# Stepwise mutation of a minibinder against Arabidopsis FAD synthetase 1

Target, from chloroplastic FAD synthetase 1 (RIBF1) of Arabidopsis thaliana: AEGLSPVAGGIVALGKFDALHIGHRELAIQAARIGTPYLLSFVGLAEVLGWKPRAPIVAKCDRKRVLSSWASYCGNIAPVEFEIEFASVRHLNPQQFVEKLSRELRVCGVVAGENYRFGYRASGDASELVRLCKDFGISAYIINSVMDKNQVSVNTEEEDSKSKERGQVSSTRVRHALAAGDVRYVTELLGRPHRVISRTRTQDLTSKRGRISLQTSSLLNLPPGNGVYKACSLIVGDKHPISCKVIVDTSNLYIETEEERFHNSDESQEFQLLGIEFG

Starting binder, 81 residues: SPELLDLVQEYMELAEELRKLAKETGDELLKQAAEKISEAIDLLTRAYEIDGGDWELLDLVFEAMQLLDEAKRLIEQAVKT

Predicted starting complex, target first:
Amino acid sequence: AEGLSPVAGGIVALGKFDALHIGHRELAIQAARIGTPYLLSFVGLAEVLGWKPRAPIVAKCDRKRVLSSWASYCGNIAPVEFEIEFASVRHLNPQQFVEKLSRELRVCGVVAGENYRFGYRASGDASELVRLCKDFGISAYIINSVMDKNQVSVNTEEEDSKSKERGQVSSTRVRHALAAGDVRYVTELLGRPHRVISRTRTQDLTSKRGRISLQTSSLLNLPPGNGVYKACSLIVGDKHPISCKVIVDTSNLYIETEEERFHNSDESQEFQLLGIEFG
Amino acid sequence: SPELLDLVQEYMELAEELRKLAKETGDELLKQAAEKISEAIDLLTRAYEIDGGDWELLDLVFEAMQLLDEAKRLIEQAVKT
């Protein structure tokens, strides 16, 4: 019997979807205008390089929540993420990759940003993607970069044209904004508050005089830089978010709230996932 | 495996040691090795900060590794002479 890929007949957004920022969201929106939207993500690059992985911007367990929140922008169809092991495609030249999209994955179309590079030695660009997709009978749509409004200043445009970097929303900008502790700017880049996930021992969820203490080693994704964050939300299970203040230092994260007790419904579990929203 | 930034630091220290030794001995091969290591460091630093896709990152690392292999050969040649 013929096996169909999970993305067969769909419109696949191509890119590196580490942050799920507003530029990534735009690719999903455009895919949804054409058909059933998917994000194609590669995994396992660190393993190919023999490196320890970087802390992700979005916790793996939190990615589905973020993508579900995009449904309202995507015609009430949340985009679905499909993962491919990078080791399985790293050798493919641009033509072989598009052939895989067409013949193995059987996608109907692709959406990519104007700076997209792909294939062995990054030898394919957006123009080649369009040409190859035409040759293999799939549609290709190239999407303009989403600009970061904070980096495009009308008041300084004339004086700084040569020294101004491109104002694209990017994962690098998200990482730098997080390191600087600028969670308001992170919210603008992501189109949502940044949520940090901790895998926390259940016994550590007991507030002691309104404070919970966590080690930064328990975090599943990148926290903001050291500092005090006064307008945060604590999410425990499916319960209503609890207003809190969060103090981040190099080794620890402290959560201060007016709530004296945190009740969870399953004290038999040794660990629980705790969400911390900054902003 | 070691973190990329730790690896970059180790290579920075090696390049500095090679520059000092090249200056003391006048050895052109050690000077060339230090230059190739510095070039590899630049590529690895870019790979850490790049906002591009997996193929782009792999390409930068591949080029850095080629430079490091060349530096190794230059060092080995300098030791034999």
């Amino acid at each position: 019997a013929e096996g169909l890929s999970p993305v067969a007949g769909g419109i696949v957004a191509l890119g590196k979807f580490d942050a799920l920022h507003i530029g990534h969201r735009e690719l999903a929106i455009q895919a949804a205008r054409i058909g059933t939207p998917y994000l194609l993500s590669f995994v396992g690059l660190a393993e190919v390089l023999g490196w320890k992985p970087r802390a992700p911007i979005v916790a793996k367990c939190d990615r589905k929540r973020v993508l579900s929140s995009w449904a309202s922008y995507c015609g009430n169809i949340a985009p679905v993420e499909f993962e491919i092991e990078f080791a399985s495609v790293r050798h493919l030249n641009p033509q072989q990759f598009v052939e895989k999209l067409s013949r193995e994955l059987r996608v109907c179309g692709v959406v990519a940003g104007e700076n997209y590079r792909f294939g062995y030695r990054a030898s394919g660009d957006a123009s080649e993607l369009v040409r190859l997709c035409k040759d293999f009978g799939i549609s290709a749509y190239i999407i303009n970069s989403v600009m970061d409004k904070n980096q495009v200043s009308v008041n300084t445009e004339e004086e700084d044209s040569k020294s101004k970097e491109r104002g694209q929303v990017s994962s690098t900008r998200v990482r730098h904004a997080l390191a600087a502790g600028d969670v308001r700017y992170v919210t603008e880049l992501l189109g949502r508050p940044h949520r940090v996930i901790s895998r926390t021992r259940t016994q550590d969820l007991t507030s002691k005089r309104g404070r919970i203490s966590l080690q930064t080693s328990s975090l599943l994704n990148l926290p903001p830089g050291n500092g005090v964050y006064k307008a945060c939300s604590l999410i425990v299970g499916d319960k209503h978010p609890i207003s809190c203040k969060v103090i981040v230092d190099t080794s620890n994260l402290y959560i201060e709230t007016e709530e004296e007790r945190f009740h969870n419904s399953d004290e038999s579990q040794e660990f629980q996932l705790l969400g911390i929203e900054f902003g | 495996s070691p973190e990329l930034l730790d690896l970059v630091q180790e290579y920075m220290e090696l390049a500095e040691e090679l520059r000092k030794l090249a200056k003391e001995t006048g050895d052109e091969l050690l000077k060339q090795a230090a230059e190739k290591i510095s070039e590899a460091i630049d590529l690895l630093t870019r790979a850490y900060e790049i906002d591009g896709g997996d193929w782009e990152l792999l390409d930068l690392v591949f080029e850095a590794m080629q430079l490091l292999d060349e530096a190794k050969r230059l060092i080995e040649q300098a030791v034999k002479t």

The binder's third helix sets Trp55 in a hydrophobic pocket that includes target Phe42, Phe86, Val89, Phe97 and Phe118. Nearby, binder Asp54 and Asp59 form salt bridges with target Lys16 and Arg121. The loop preceding this helix runs past target Ser170 to Thr172, while the binder's N-terminus meets target Trp51 and Lys52.

Structures and mutational effects alike are inferred from computed predictions, not measured. Each step mutates the best binder so far, called the template.

## Step 1: Pro2→Asp + Leu5→Arg

Neither Pro2, in the N-terminal loop, nor Leu5, in the first helix, touches the target consistently. Predicted affinity is essentially unchanged, and the template stays. Asp2 forms a salt bridge with target Arg54, but binder Tyr48 loses its backbone hydrogen bond to that arginine, possibly an even trade.

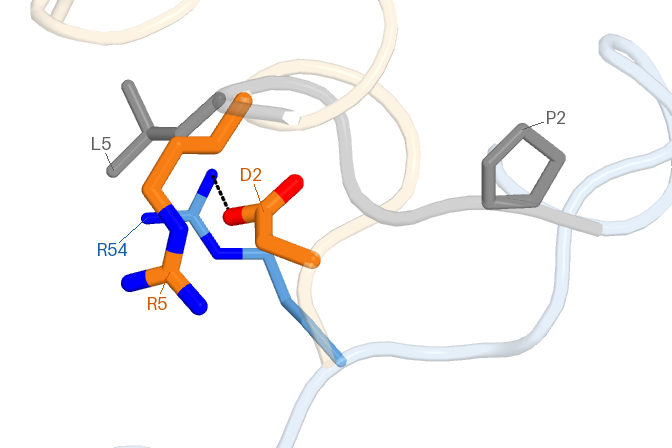
Pro2→Asp + Leu5→Arg near target Arg54, with the old binder overlaid on the new pose, old side chains gray, new ones orange and target residues blue. Only one of the repeated predictions is pictured each time, with dashes for its possible hydrogen bonds; only those that persist from model to model count as bonds in the text.

## Step 2: Leu5→Arg + Asp51→Glu

Leu5 has no regular partner, whereas loop residue Asp51 hydrogen-bonds to the backbone of target Ser171 and Thr172. The variant scores about level with the template and is set aside. Glu51 keeps the Ser171 bond, loses Thr172 and approaches the like-charged target Asp18, apparently at little cost.

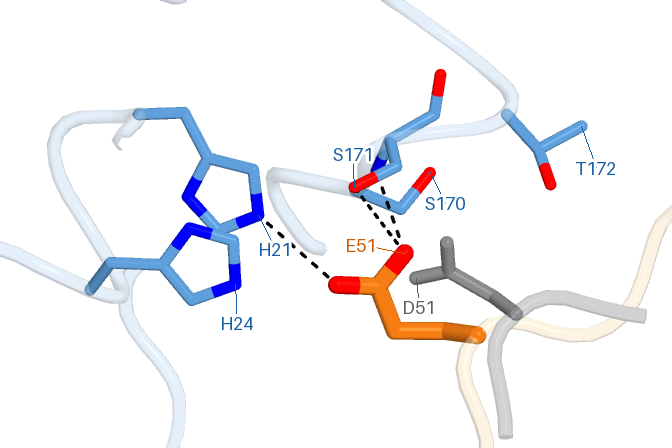
Asp51→Glu with target His21, His24 and Ser170 to Thr172.

## Step 3: Glu56→Arg + Leu57→Ile

In the third helix, Glu56 rests against target Arg117 and Ala122, and Leu57 against target Leu45 and Leu49. Predicted binding hardly moves, so neither mutation is kept. Arg56 gives up its packing and puts positive charge near Arg117, while Ile57 exchanges Leu49 for target Lys16. These effects may be small or may cancel.

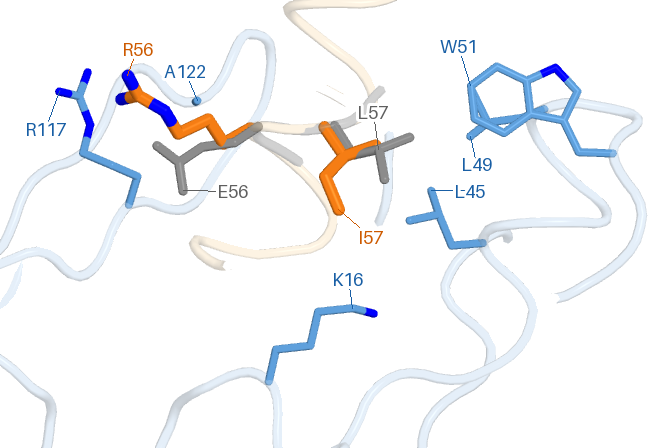
Glu56→Arg + Leu57→Ile among target Lys16, Leu45, Leu49, Arg117 and Ala122.

## Step 4: Leu5→Arg + Gly53→Ser

Leu5 lies off the interface, and Gly53, just before the third helix, only grazes target Lys16. The pair comes out slightly ahead in the prediction and becomes the template. Ser53 hydrogen-bonds to the backbone of target Arg117. Since Arg5 finds no lasting partner, the new hydroxyl is the likelier cause, although it is not tested alone.

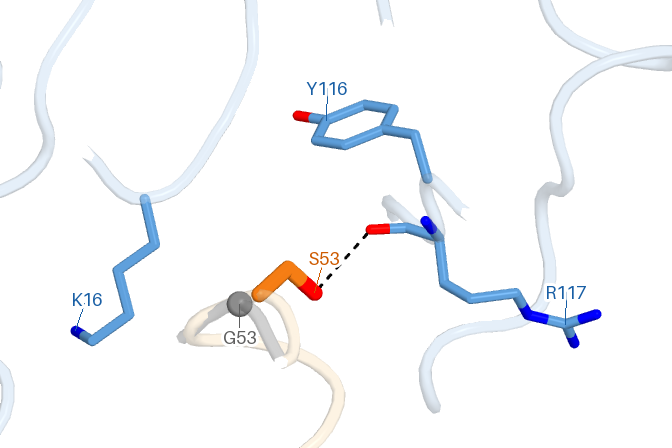
Gly53→Ser beside target Lys16, Tyr116 and Arg117.

## Step 5: Gly52→Glu + Ser53→Gly

Loop residue Gly52 brushes target Lys16, and Ser53 holds the target's Arg117 backbone. Predicted affinity stays about the same, as does the choice of template. The Arg117 bond disappears, but Glu52 hydrogen-bonds to target Ser170 and Thr172, and binder Asp51 switches to a salt bridge with Lys16. This rearranged network may compensate for the missing serine.

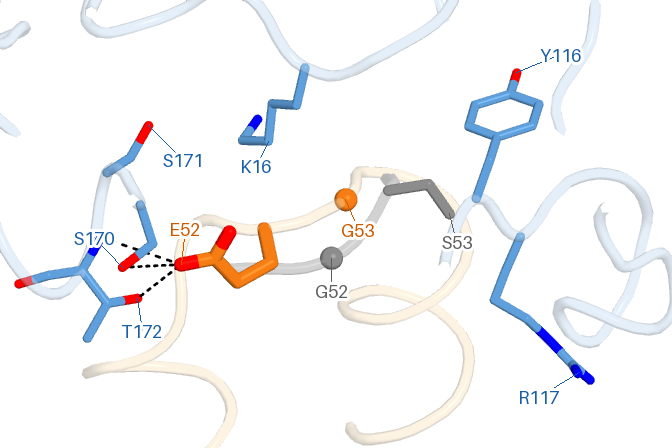
Gly52→Glu + Ser53→Gly with target Lys16, Arg117, Ser170 and Thr172.

## Step 6: Ser53→Gly + Leu58→Met

Ser53 bonds to target Arg117, while Leu58 in the third helix lies against target Val48, Phe86 and Arg90. Predicted binding is slightly weaker, and the variant is dropped. Met58 trades Val48 for target Leu49, and Gly53 again forfeits the backbone bond, now without a substitute. That loss is a plausible cause, though methionine may contribute.

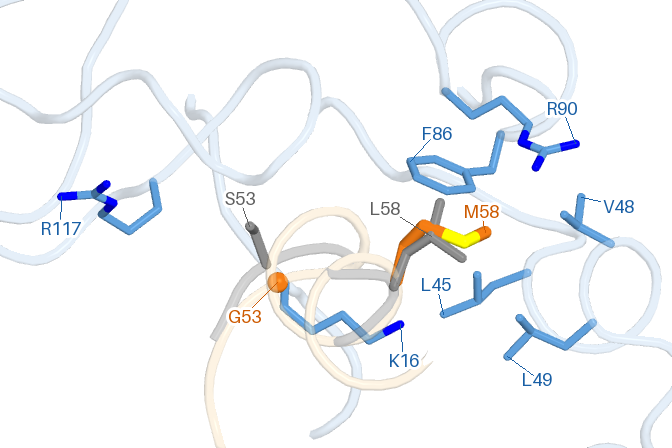
Ser53→Gly + Leu58→Met with target Val48, Leu49, Phe86, Arg90 and Arg117.

## Step 7: Ser1→Lys + Leu57→Ile + Val61→Ala

Ser1 scarcely reaches target Lys52, Leu57 contacts target Leu45, and Val61, a helical turn further on, meets target Leu49 and Trp51. Predicted affinity rises, and all three mutations enter the template. Lys1 lies against Trp51, Ile57 adds target Lys16, and Ala61 retains only Trp51. A smaller residue at 61 may let that indole settle against the lysine's long aliphatic stem, but the individual contributions are unresolved.

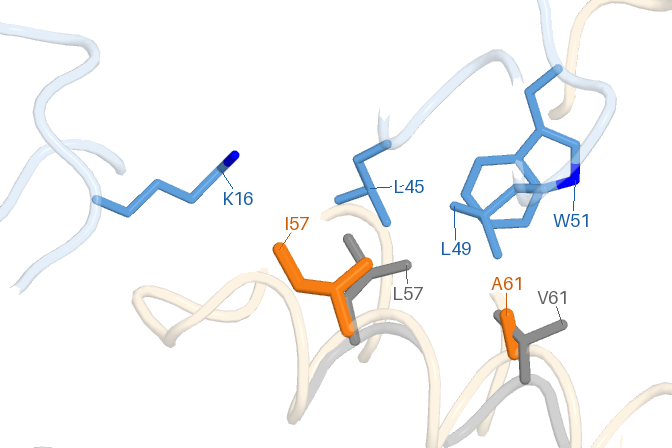
Leu57→Ile + Val61→Ala facing target Lys16, Leu45, Leu49 and Trp51.

## Step 8: Glu3→Thr + Gly52→Tyr

Glu3 forms a salt bridge with target Lys52, and binder Gly52 lightly touches target Lys16. The prediction is roughly a tie, leaving the template in place. Thr3 still contacts Lys52 without the charge pairing, and Tyr52 reaches target Asn115. The loop seems to accommodate a ring without clear benefit.

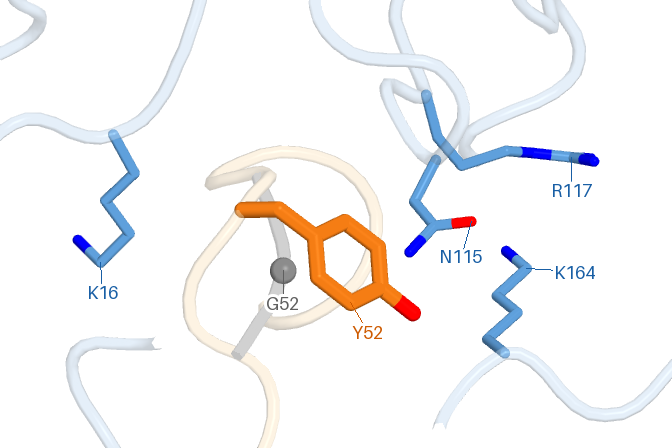
Gly52→Tyr near target Lys16, Asn115, Arg117 and Lys164.

## Step 9: Lys1→Arg

The N-terminal lysine leans on target Trp51. Its replacement leaves predicted affinity much the same and is not retained. Arg1 keeps Trp51, adds target Gly50 and forms a salt bridge with target Glu47. An ion pair at a mobile chain end may repay little more than the cost of ordering it.

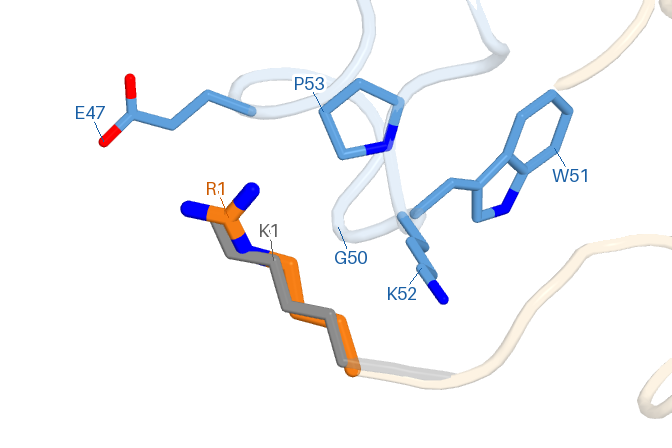
Lys1→Arg alongside target Glu47, Gly50 and Trp51.

## Step 10: Asp6→Glu + Gln66→Glu

Asp6 in the first helix and Gln66 in the third both lack persistent target contacts. The variant scores on a par with the template, which stands. Neither glutamate engages the target, consistent with the flat result.

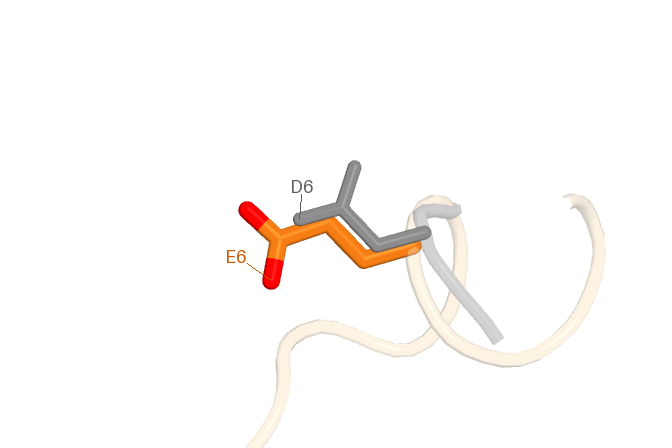
Asp6→Glu, with no target residue near enough to draw.

## Step 11: Lys1→Ser + Ser53→Gly + Ala61→Val

Lys1 and Ala61 both touch target Trp51, and Ser53 bonds to target Arg117. With their starting residues restored, the binder comes out behind in the prediction and is discarded. Val61 regains target Leu49, but Ser1 leaves Trp51, Gly53 loses the backbone bond, and binder Pro2 loses a main-chain hydrogen bond with target Lys52. Binder Ile57 also parts from target Lys16, suggesting that this contact depends on its neighbours.

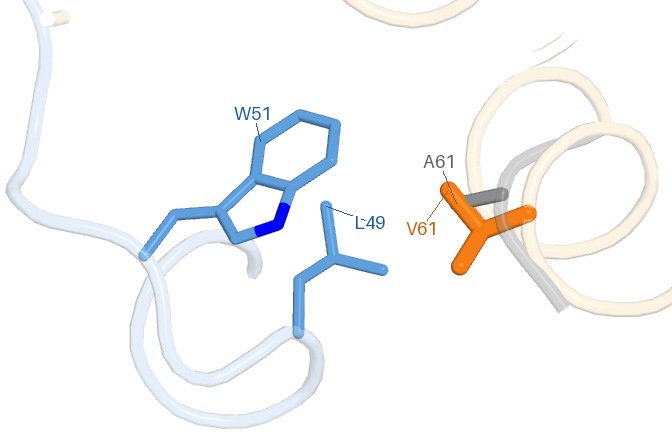
Ala61→Val opposite target Leu49 and Trp51.

## Step 12: Lys1→Arg + Glu70→Gln

Lys1 sits against target Trp51, while Glu70 in the third helix has no stable target partner. No appreciable change in predicted binding follows, and the template is retained. Arg1 again pairs with target Glu47 and Gln70 stays unengaged, supporting the view that this salt bridge adds little.

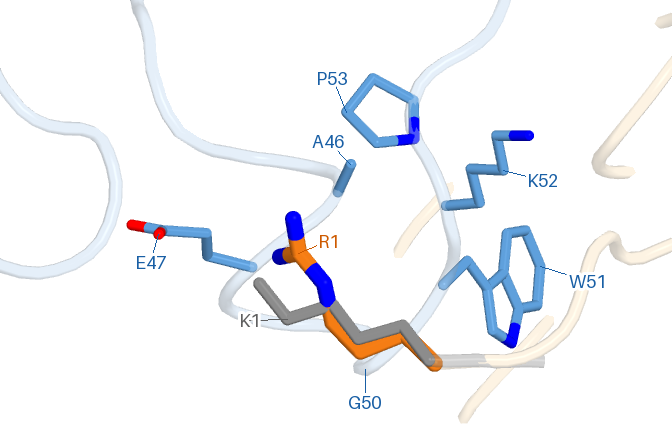
Lys1→Arg with target Ala46, Glu47, Gly50 and Trp51.

## Step 13: Glu3→Ser + Asp6→Glu + Ser53→Thr

Glu3 pairs with target Lys52, Asp6 is off the interface, and Ser53 bonds to the target's Arg117 backbone. This combination scores above the template and replaces it. Thr53 preserves the bond and also rests against target Tyr116, while binder Leu7 gains target Trp51. Ser3 gives up the salt bridge, and Glu6 remains unengaged. Threonine's extra methyl group is a likely contributor, though no variant isolates it.

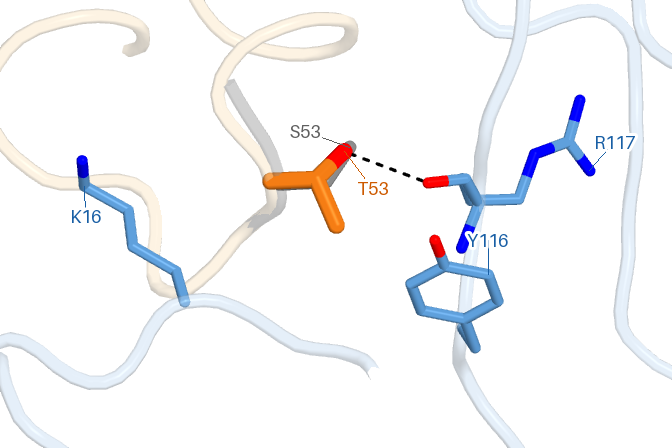
Ser53→Thr beside target Lys16, Tyr116 and Arg117.

## Step 14: Glu49→Leu

Glu49, in the second helix, hydrogen-bonds to target His176 through its side chain and to target Thr172 through its backbone. Predicted affinity holds steady, and glutamate stays. The leucine keeps only the backbone bond, which suggests that the His176 interaction is dispensable.

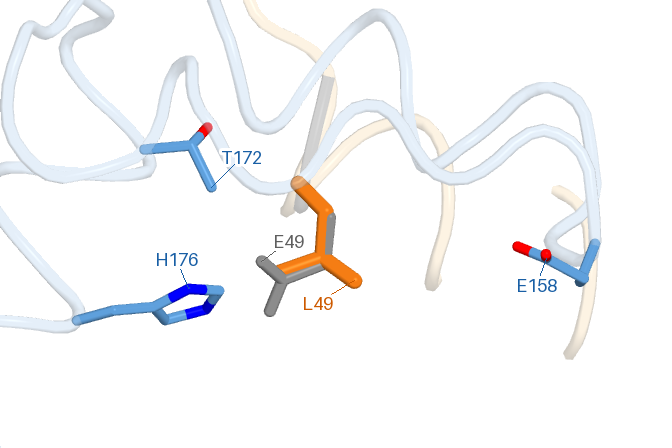
Glu49→Leu near target Glu158, Thr172 and His176.

## Step 15: Lys1→Arg + Gln66→Glu

In this template Lys1 only skims target Gly50, Trp51 and Lys52, and Gln66 makes no lasting contact. The variant comes out about even in the prediction and is not adopted. Arg1 lies more fully against Gly50 and Trp51, while Glu66 stays unengaged. Extra contact at the terminus again seems to count for little.

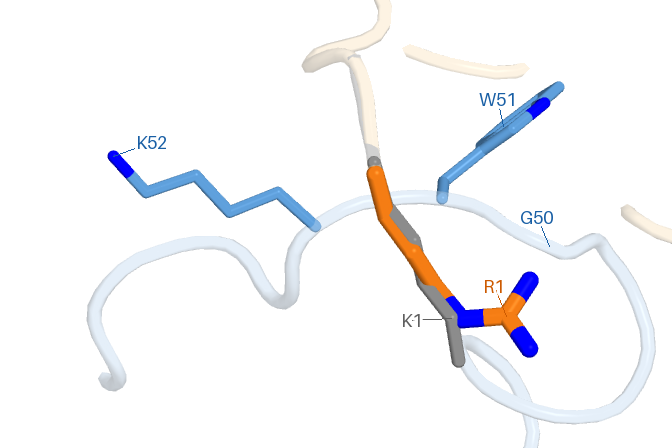
Lys1→Arg beside target Gly50, Trp51 and Lys52.

## Final design

The best binder is the template from step 13: KPSLRELVQEYMELAEELRKLAKETGDELLKQAAEKISEAIDLLTRAYEIDGTDWEILDLAFEAMQLLDEAKRLIEQAVKT

It carries Ser1→Lys + Glu3→Ser + Leu5→Arg + Asp6→Glu + Gly53→Thr + Leu57→Ile + Val61→Ala. Its predicted binding is far stronger than that of the starting design, although confidence in the modelled interface is moderate.

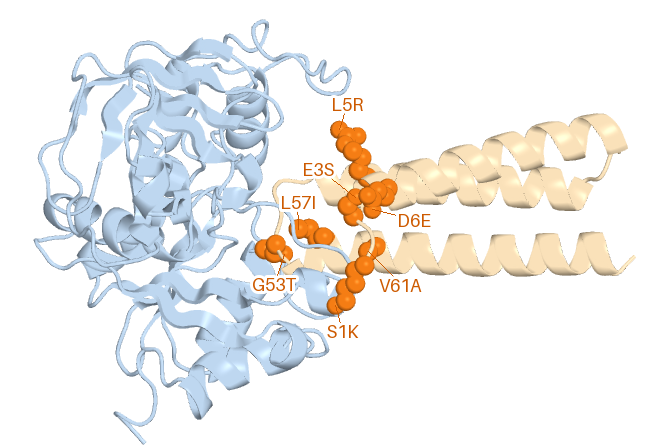
The final complex, with the target pale blue, the binder pale orange and side chains that differ from the start as orange spheres.

## What the predictions favor

The modelled interface centres on binder Trp55 in the target's aromatic pocket, supported by hydrophobic Ile57 and Leu58. Acidic binder residues meet the surrounding positive charges: Asp54 pairs with target Lys16, and Asp59 and Glu63 with target Arg121. The tryptophan and these acids are never mutated, so their importance is inferred from contacts alone.

The predictions favor a small hydroxyl-bearing residue at binder position 53, with threonine in the best design reaching both the Arg117 backbone and Tyr116 of the target. They also favor a combination of Lys1, Ile57 and a small Ala61, which joins binder Leu4, Leu7 and Leu44 in a nonpolar surface around target Trp51. Both preferences rest on grouped mutations.

Glycine at 53 is the main thing to avoid, as both variants that score below their template restore it, although Glu52 may compensate. Extra N-terminal salt bridges and charge changes away from the interface bring no evident gain in predicted affinity.